# A nanobody against a Cryobacterium DUF3499 protein

The nanobody covered a surface of the Cryobacterium DUF3499 family protein where hydrophobic strand residues lay among polar loops and helices.

Target sequence: MTFRPCSRVACLEPSVATLTFDYGESLAVLGPLSGRKEPHSFDLCSRHAERTSAPQGWQLMRHRFVADDPDSPR

Starting nanobody: QVQLVESGGGLVQAGGSLRLSCAASGFTSDYYIMHWYRQAPGKEREWVAAISSRDGSTHYADSVKGRFTISRDNAKNTVYLQMNSLKPEDTAVYYCNVIRLGRGGELLDYWGQGTQVTVSA

Backbone model:
Amino acid sequence: MTFRPCSRVACLEPSVATLTFDYGESLAVLGPLSGRKEPHSFDLCSRHAERTSAPQGWQLMRHRFVADDPDSPR
Amino acid sequence: QVQLVESGGGLVQAGGSLRLSCAASGFTSDYYIMHWYRQAPGKEREWVAAISSRDGSTHYADSVKGRFTISRDNAKNTVYLQMNSLKPEDTAVYYCNVIRLGRGGELLDYWGQGTQVTVSA
């Protein structure tokens, strides 16, 4: 597995999540670490993923990281 | 602290071109995404284009694809928007915006004061 460090400056923790952006919908999506490094995204360790937020005027969608959550509304 | 100053706006005839500049100060080695937004009178502010500081990759709103080009000069910490084939519908105040990660992982956003672009028929 290729090591992908957290995108926060000076953070050396491995990433577990990818924060991506849908500019047309003003939507930030926090989901599982993407299979490839994505342009226009932030890769985040668990600590920074927990604390992240969307830009002003945008919505943040936290895609579930919990496996086997059949009650997710989507 | 981050400051963004836009320039390059003006009055231009339809079909013409303008190049906008956004000079950024107060950050150098952070990973950030720079954007252009615009707001026409009586309309909501809309996103126009984005460029990543990591690899220079770009994205465009459908309404400007093929006509506008975002680019940056990393050495000067400056982002440009080359606007070609301008239409009256492109008339708006154009804003520079940056998002980056704060110390705790929160997204921080910064806005310039805007530059007016007017495209006459």

The target's strands supplied L19, F21, F42 and L44. Around them lay its S7–V9, K37–S41 and T52–P55 loop segments and the helical residues Y23 and H48. Numbering is sequential along each chain, with no antibody scheme applied.

All structures and binding outcomes here were predicted, not measured. Each step was compared with the parent sequence, the best design up to that point.

## CDR3 and the CDR2 edge

Step 1, R103D/L107F, lowered predicted affinity. The binder's R103 had sat near the like-charged target R8, while L107 had nestled against target L19, F21, F42 and S53–P55. Aspartate should have relieved the repulsion, but phenylalanine may have been too bulky. No reliable pose emerged to test either idea.

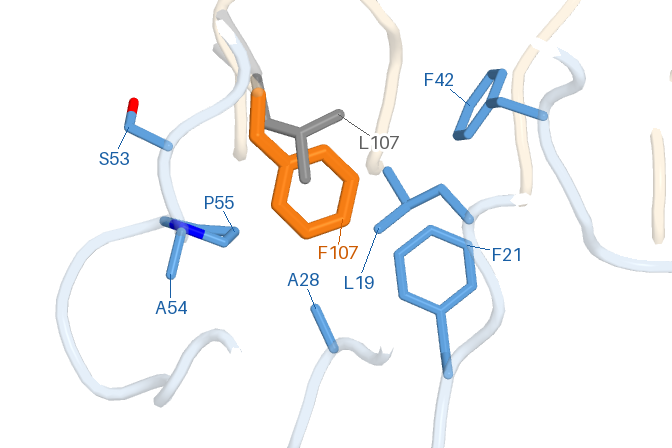
L107F is shown with target L19, F21, F42 and P55, with the old side chain gray, the new one orange and target residues blue. Each close-up shows one of several predicted models, with close polar atoms joined by dashes; some don't hold up in repeat predictions, and the text doesn't count them.

Step 2, D55V in CDR2, was disfavored by the calculation. The aspartate had only grazed target P39 and the variant could not be placed reliably, so contacts did not explain the loss.

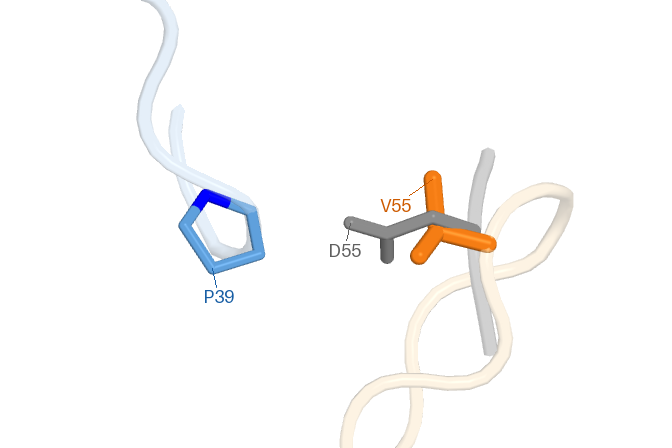
D55V is shown beside target P39.

## The binder loops around target H40 and F42

In step 3, Y31R/R103H, the modelled interface deteriorated. Y31 in CDR1 had rested on target F42 and hydrogen-bonded to the target's S41 backbone, and R103 had made a backbone hydrogen bond to target H48. The new pose was uncertain, but a flexible cation was plausibly a poor substitute for the tyrosine ring.

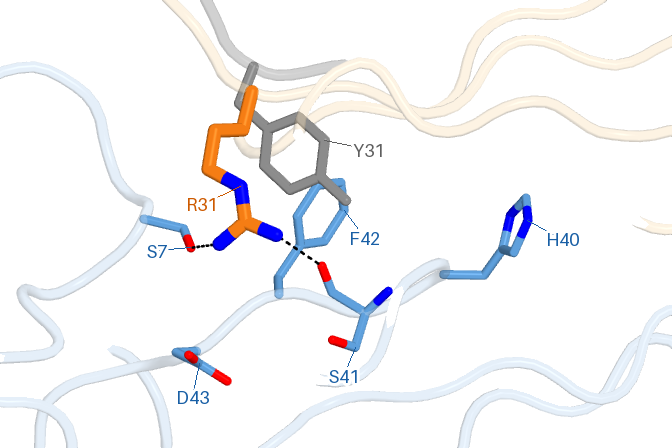
Y31R is shown with target S7, H40, S41, F42 and D43.

Step 4, Y31R/S57R/G102K, was predicted to be deleterious and gave no dependable pose. Besides removing the tyrosine, it altered S57, which had hydrogen-bonded to target H40, and G102, whose backbone had bonded to target R8. The added positive charge may have been unwelcome near the target's R8 and K37.

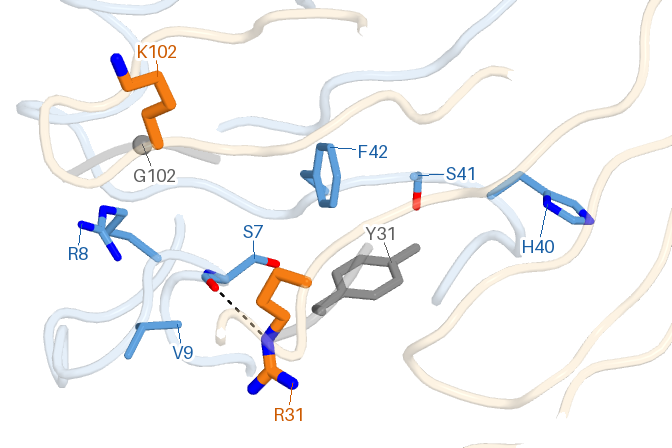
Y31R and G102K are shown with target S7–V9 and H40–F42.

With I33V/S57T in step 5, predicted affinity fell. I33 in CDR1 had contacted target F21, H40 and F42. Valine may have underfilled that space, or threonine's methyl may have disturbed the bonding to target H40. The model was too uncertain to say.

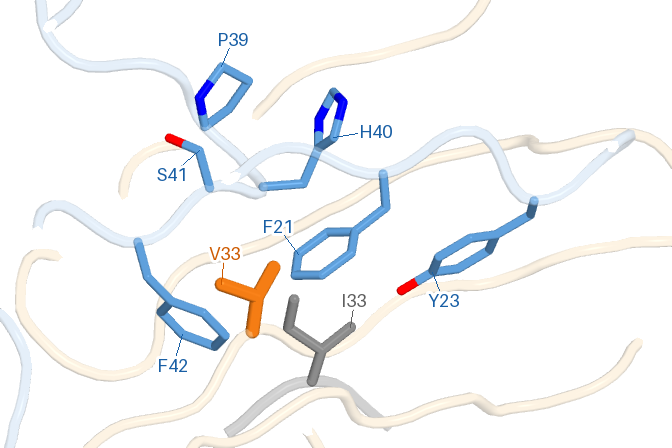
I33V is shown with target F21, Y23, H40 and F42.

## The target's helices and aromatic patch

Step 6, G104E/L107H, was predicted to be damaging and left the binding geometry unresolved. G104 had merely brushed target H48 and R51. Glutamate might have complemented that arginine, but histidine put a polar ring where L107 had met hydrophobic side chains.

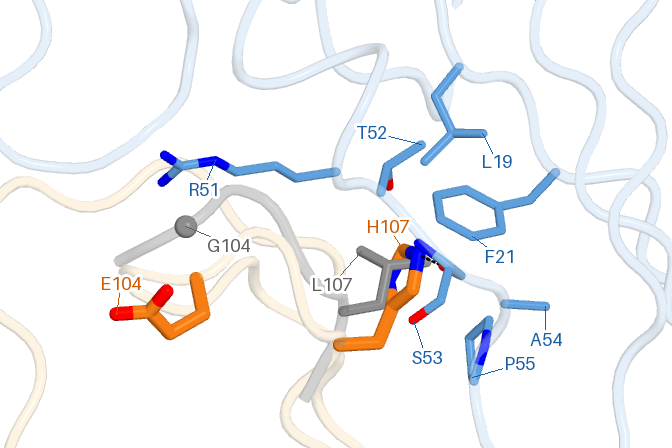
L107H and G104E are shown with target L19, F21 and R51–P55.

The calculation disfavored step 7, R54S/G105V. Serine removed a positive charge near target K37, but also the arginine that had hydrogen-bonded to target S7. G105 had bonded through its backbone to target T52, perhaps in a conformation difficult for valine. No trustworthy pose separated these effects.

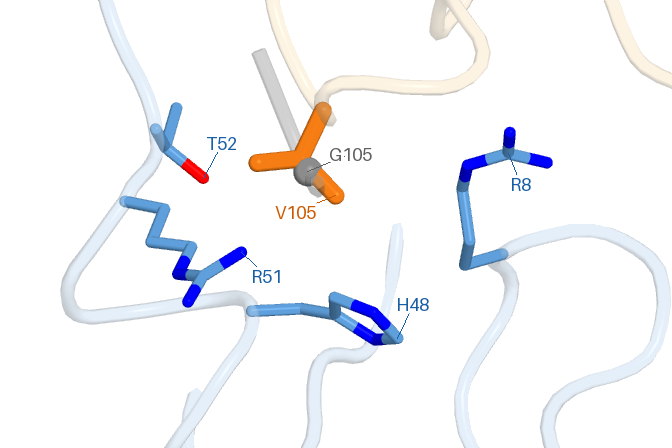
G105V is shown with target R8, H48, R51 and T52.

Step 8, H35F in CDR1, gave lower predicted affinity. The histidine had lain against target Y23. Although the variant's placement was unclear, this lone swap suggested that the smaller, polar ring suited the tyrosine better.

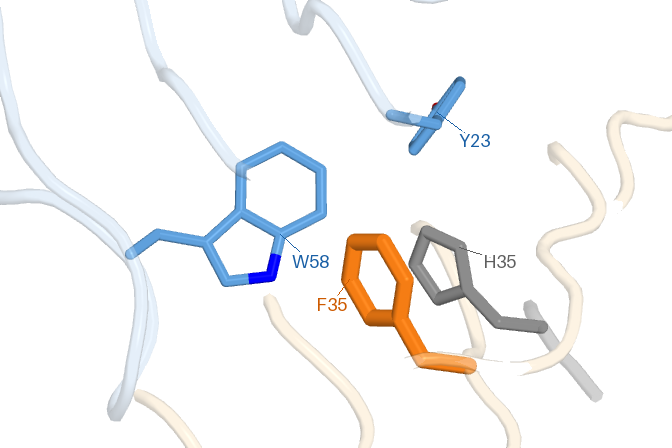
H35F is shown with target Y23 and W58.

Step 9, I99M in CDR3, gave higher predicted affinity. Methionine kept isoleucine's contact with target F21 and also reached W58, probably helped by its length and flexibility. The binder's R103 gained a backbone hydrogen bond to target R8, while D30 lost contact with target V9 and L107 stopped packing against target S53 and A54. I99M entered the parent sequence.

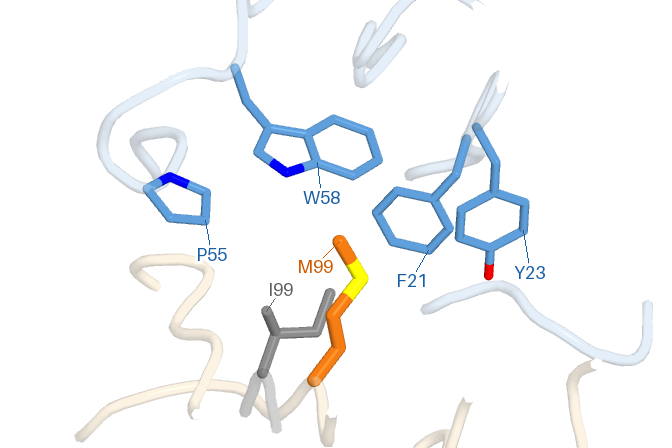
I99M is shown with target F21, Y23, P55 and W58.

## CDR3 and CDR1 across the target's strands

In step 10, R103Y/L107N, the modelled interface deteriorated sharply, with no credible pose. Tyrosine replaced an arginine that had lain against target R8. Asparagine brought a polar amide to the patch L107 had covered (target L19, F21, F42 and P55), which seemed the likelier cost.

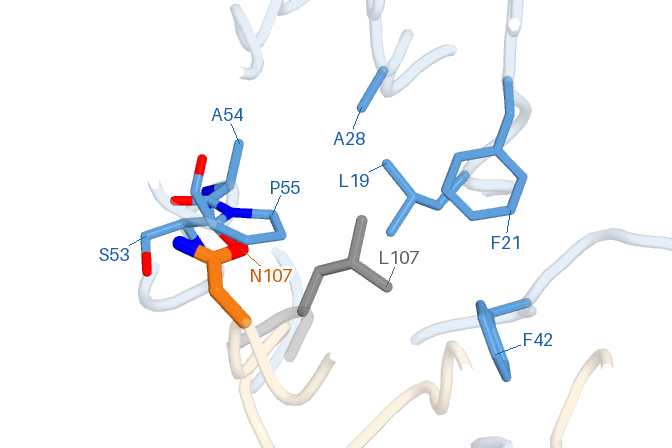
L107N, laid onto the earlier design's pose, is shown with target L19, F21, F42 and P55.

Step 11, D30G/L101T, was predicted to be severely damaging. D30 in CDR1 no longer had a steady partner, whereas L101 had fitted against target S7, R8, F42 and L44. The variant did not dock convincingly, perhaps because the smaller, more polar threonine covered that site poorly.

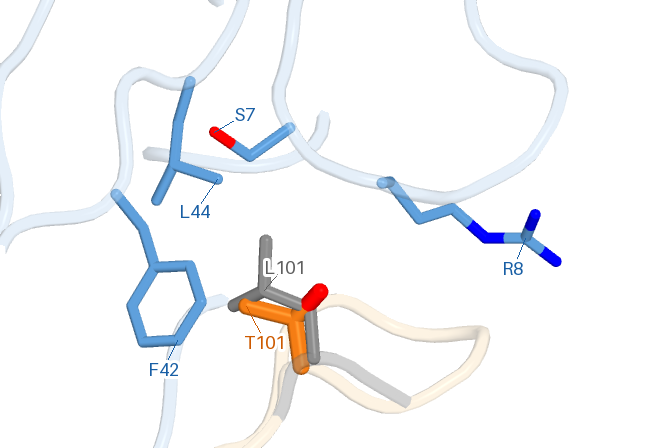
L101T is shown with target S7, R8, F42 and L44.

Predicted affinity dropped in step 12, I33L/G105T/E106H. Leucine changed the shape presented to target F21, H40 and F42, and threonine may have strained the backbone bonded to target T52. E106 had only skimmed target T52 and S53. Without a settled pose, no single swap could be blamed.

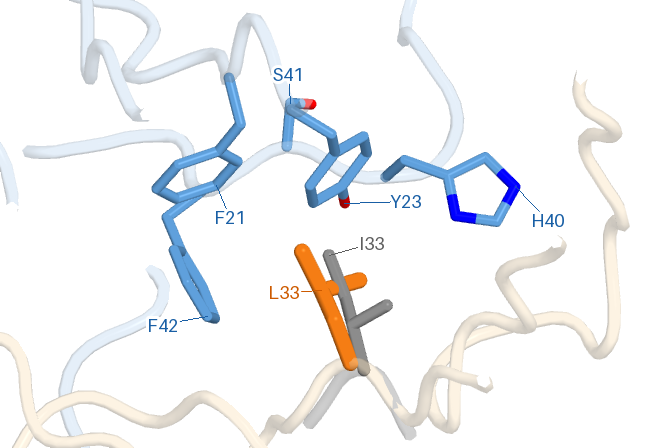
I33L is shown with target F21, Y23 and H40–F42.

Step 13, M99I/R100G, was predicted to be deleterious, and its pose was unreliable. It undid the methionine that had reached target W58. R100 had scarcely met target F42, but glycine may have made CDR3 too flexible.

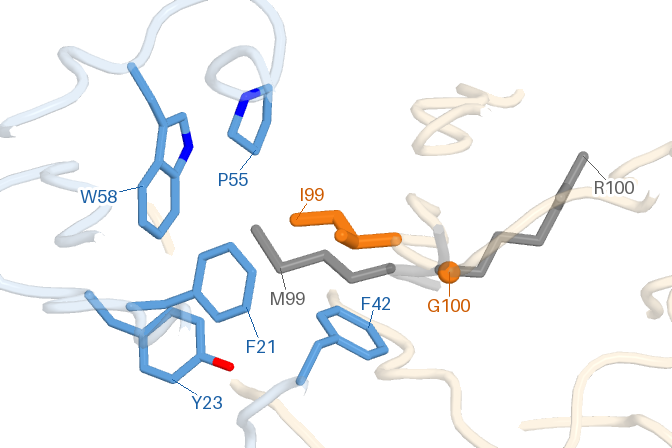
M99I and R100G are shown with target F21, Y23, F42, P55 and W58.

Step 14, G102L/G105V, was strongly disfavored by the calculation. These glycines had made backbone hydrogen bonds to target R8 and T52, respectively. No convincing complex formed, possibly because the new side chains crowded the target or restricted the loop.

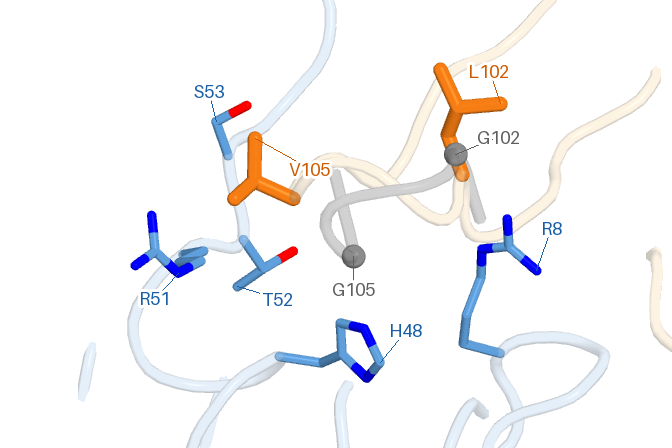
G105V and G102L, laid onto the earlier design's pose, are shown with target R8, H48, R51, T52 and S53.

Step 15, L101I/G104W, was predicted to be advantageous. Isoleucine kept leucine's contacts with target S7, R8, F42 and L44, and tryptophan, like glycine, only brushed target H48 and R51. The binder's M99 traded target W58 for F42, and G102 lost its bond to target R8. These contacts did not clearly explain the gain. Both swaps were carried forward.

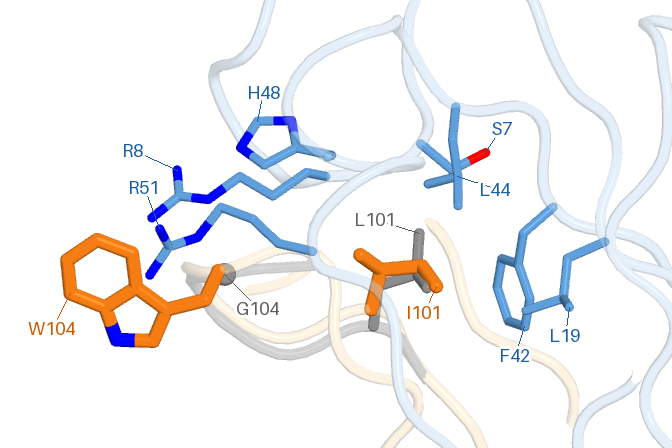
L101I and G104W are shown with target S7, R8, F42, L44, H48 and R51.

## Target Y23, H40 and the T52–P55 loop

Step 16, H59Y/G105D, lowered predicted affinity greatly. H59 in CDR2 had leaned on target H40, and G105 had bonded to target T52. The complex could not be modelled with confidence. Tyrosine may have been too large, or the loop may again have needed glycine.

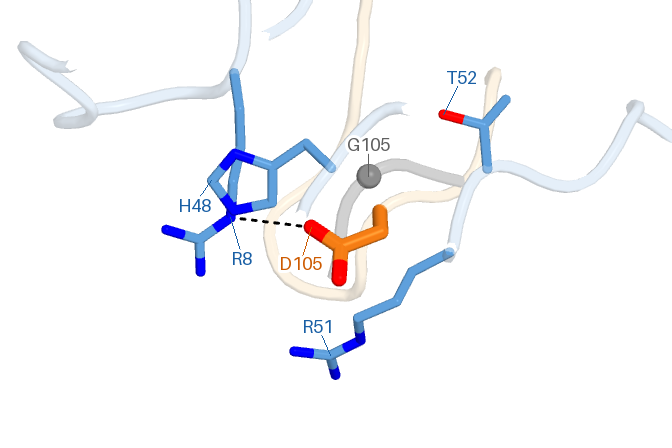
G105D is shown with target R8, H48, R51 and T52.

With A50P/R100F in step 17, the modelled interface improved. Alanine in CDR2 had by then only grazed target Y23 and H40, but proline's ring sat against both, plausibly filling a gap. Phenylalanine, like arginine, hardly reached target F42. The binder's H59 gained contact with target Y23 and a hydrogen bond to H40, and the backbone bond to target R8 passed from R103 to G102. I101 lost target S7, and L107 lost target L19. Both swaps joined the parent sequence, their shares of the gain unknown.

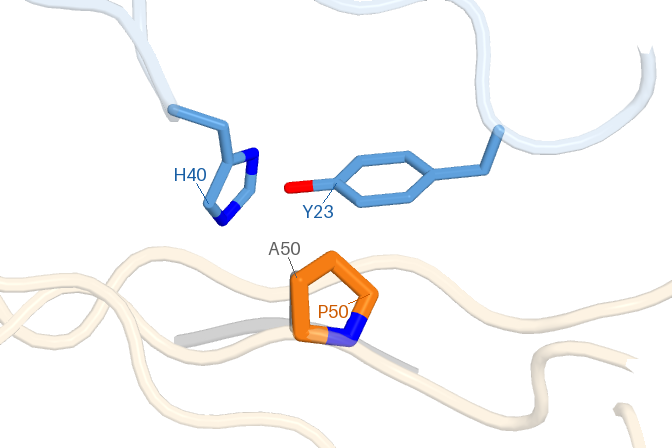
A50P is shown with target Y23 and H40.

Step 18, Y32S/M99I/L107V, was predicted to be beneficial. Position 32 in CDR1 stayed marginal to target F42. Isoleucine 99 contacted target F21 and F42, where methionine had lately met F21 and P55. Valine 107 gave up target F21, F42 and A54, but lay against S53 and P55 and kept the backbone bond to S53. The binder's T28 gained target V9, I33 gained target F21, and S52 took over hydrogen bonding to target H40 as S57 and H59 lost their bonds. Since M99I had been part of a predicted loss in step 13, its value probably depended on its neighbors. All three swaps were kept.

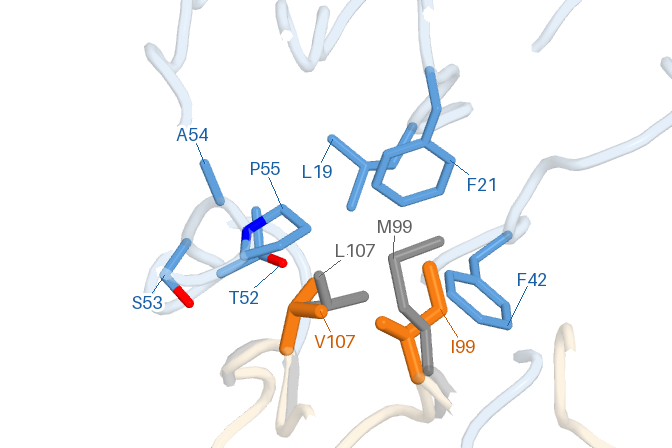
L107V and M99I are shown with target L19, F21, F42 and T52–P55.

## The whole interface

Step 18 gave the best design, with a confidently modelled interface and far higher predicted affinity than the start. Its net changes were Y32S/A50P/R100F/L101I/G104W/L107V.

Final nanobody: QVQLVESGGGLVQAGGSLRLSCAASGFTSDYSIMHWYRQAPGKEREWVAPISSRDGSTHYADSVKGRFTISRDNAKNTVYLQMNSLKPEDTAVYYCNVIFIGRWGEVLDYWGQGTQVTVSA

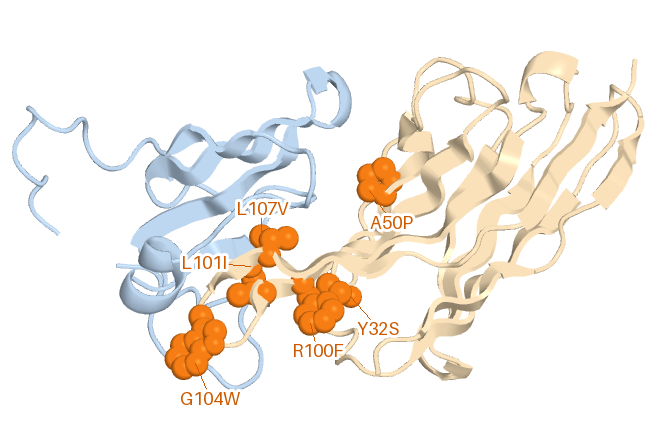
The final complex is shown with the target pale blue, the binder pale orange and side chains that differ from the start as orange spheres.

The predictions favored aliphatic side chains over the target's F21, F42 and L44: isoleucine at binder position 33, isoleucine or methionine at 99, and leucine or isoleucine at 101. Leucine or valine at 107 suited target P55. Target Y23 was met by the binder's H35, framework W47 and P50, and target H40 by P50 and the hydrogen-bonding S52. CDR3 backbone bonds to target R8, H48, T52 and S53 completed the core.

The calculations disfavored phenylalanine at binder position 35. They also disfavored designs with aromatic or polar residues at 107, threonine at 101, arginine at 31, or replacements for G102 or G105. Those swaps all came alongside others, so they were cautions rather than isolated effects. Bulk was predicted to be tolerated at the peripheral positions 100 and 104, while the favored designs kept their core hydrophobic and glycine at 102 and 105.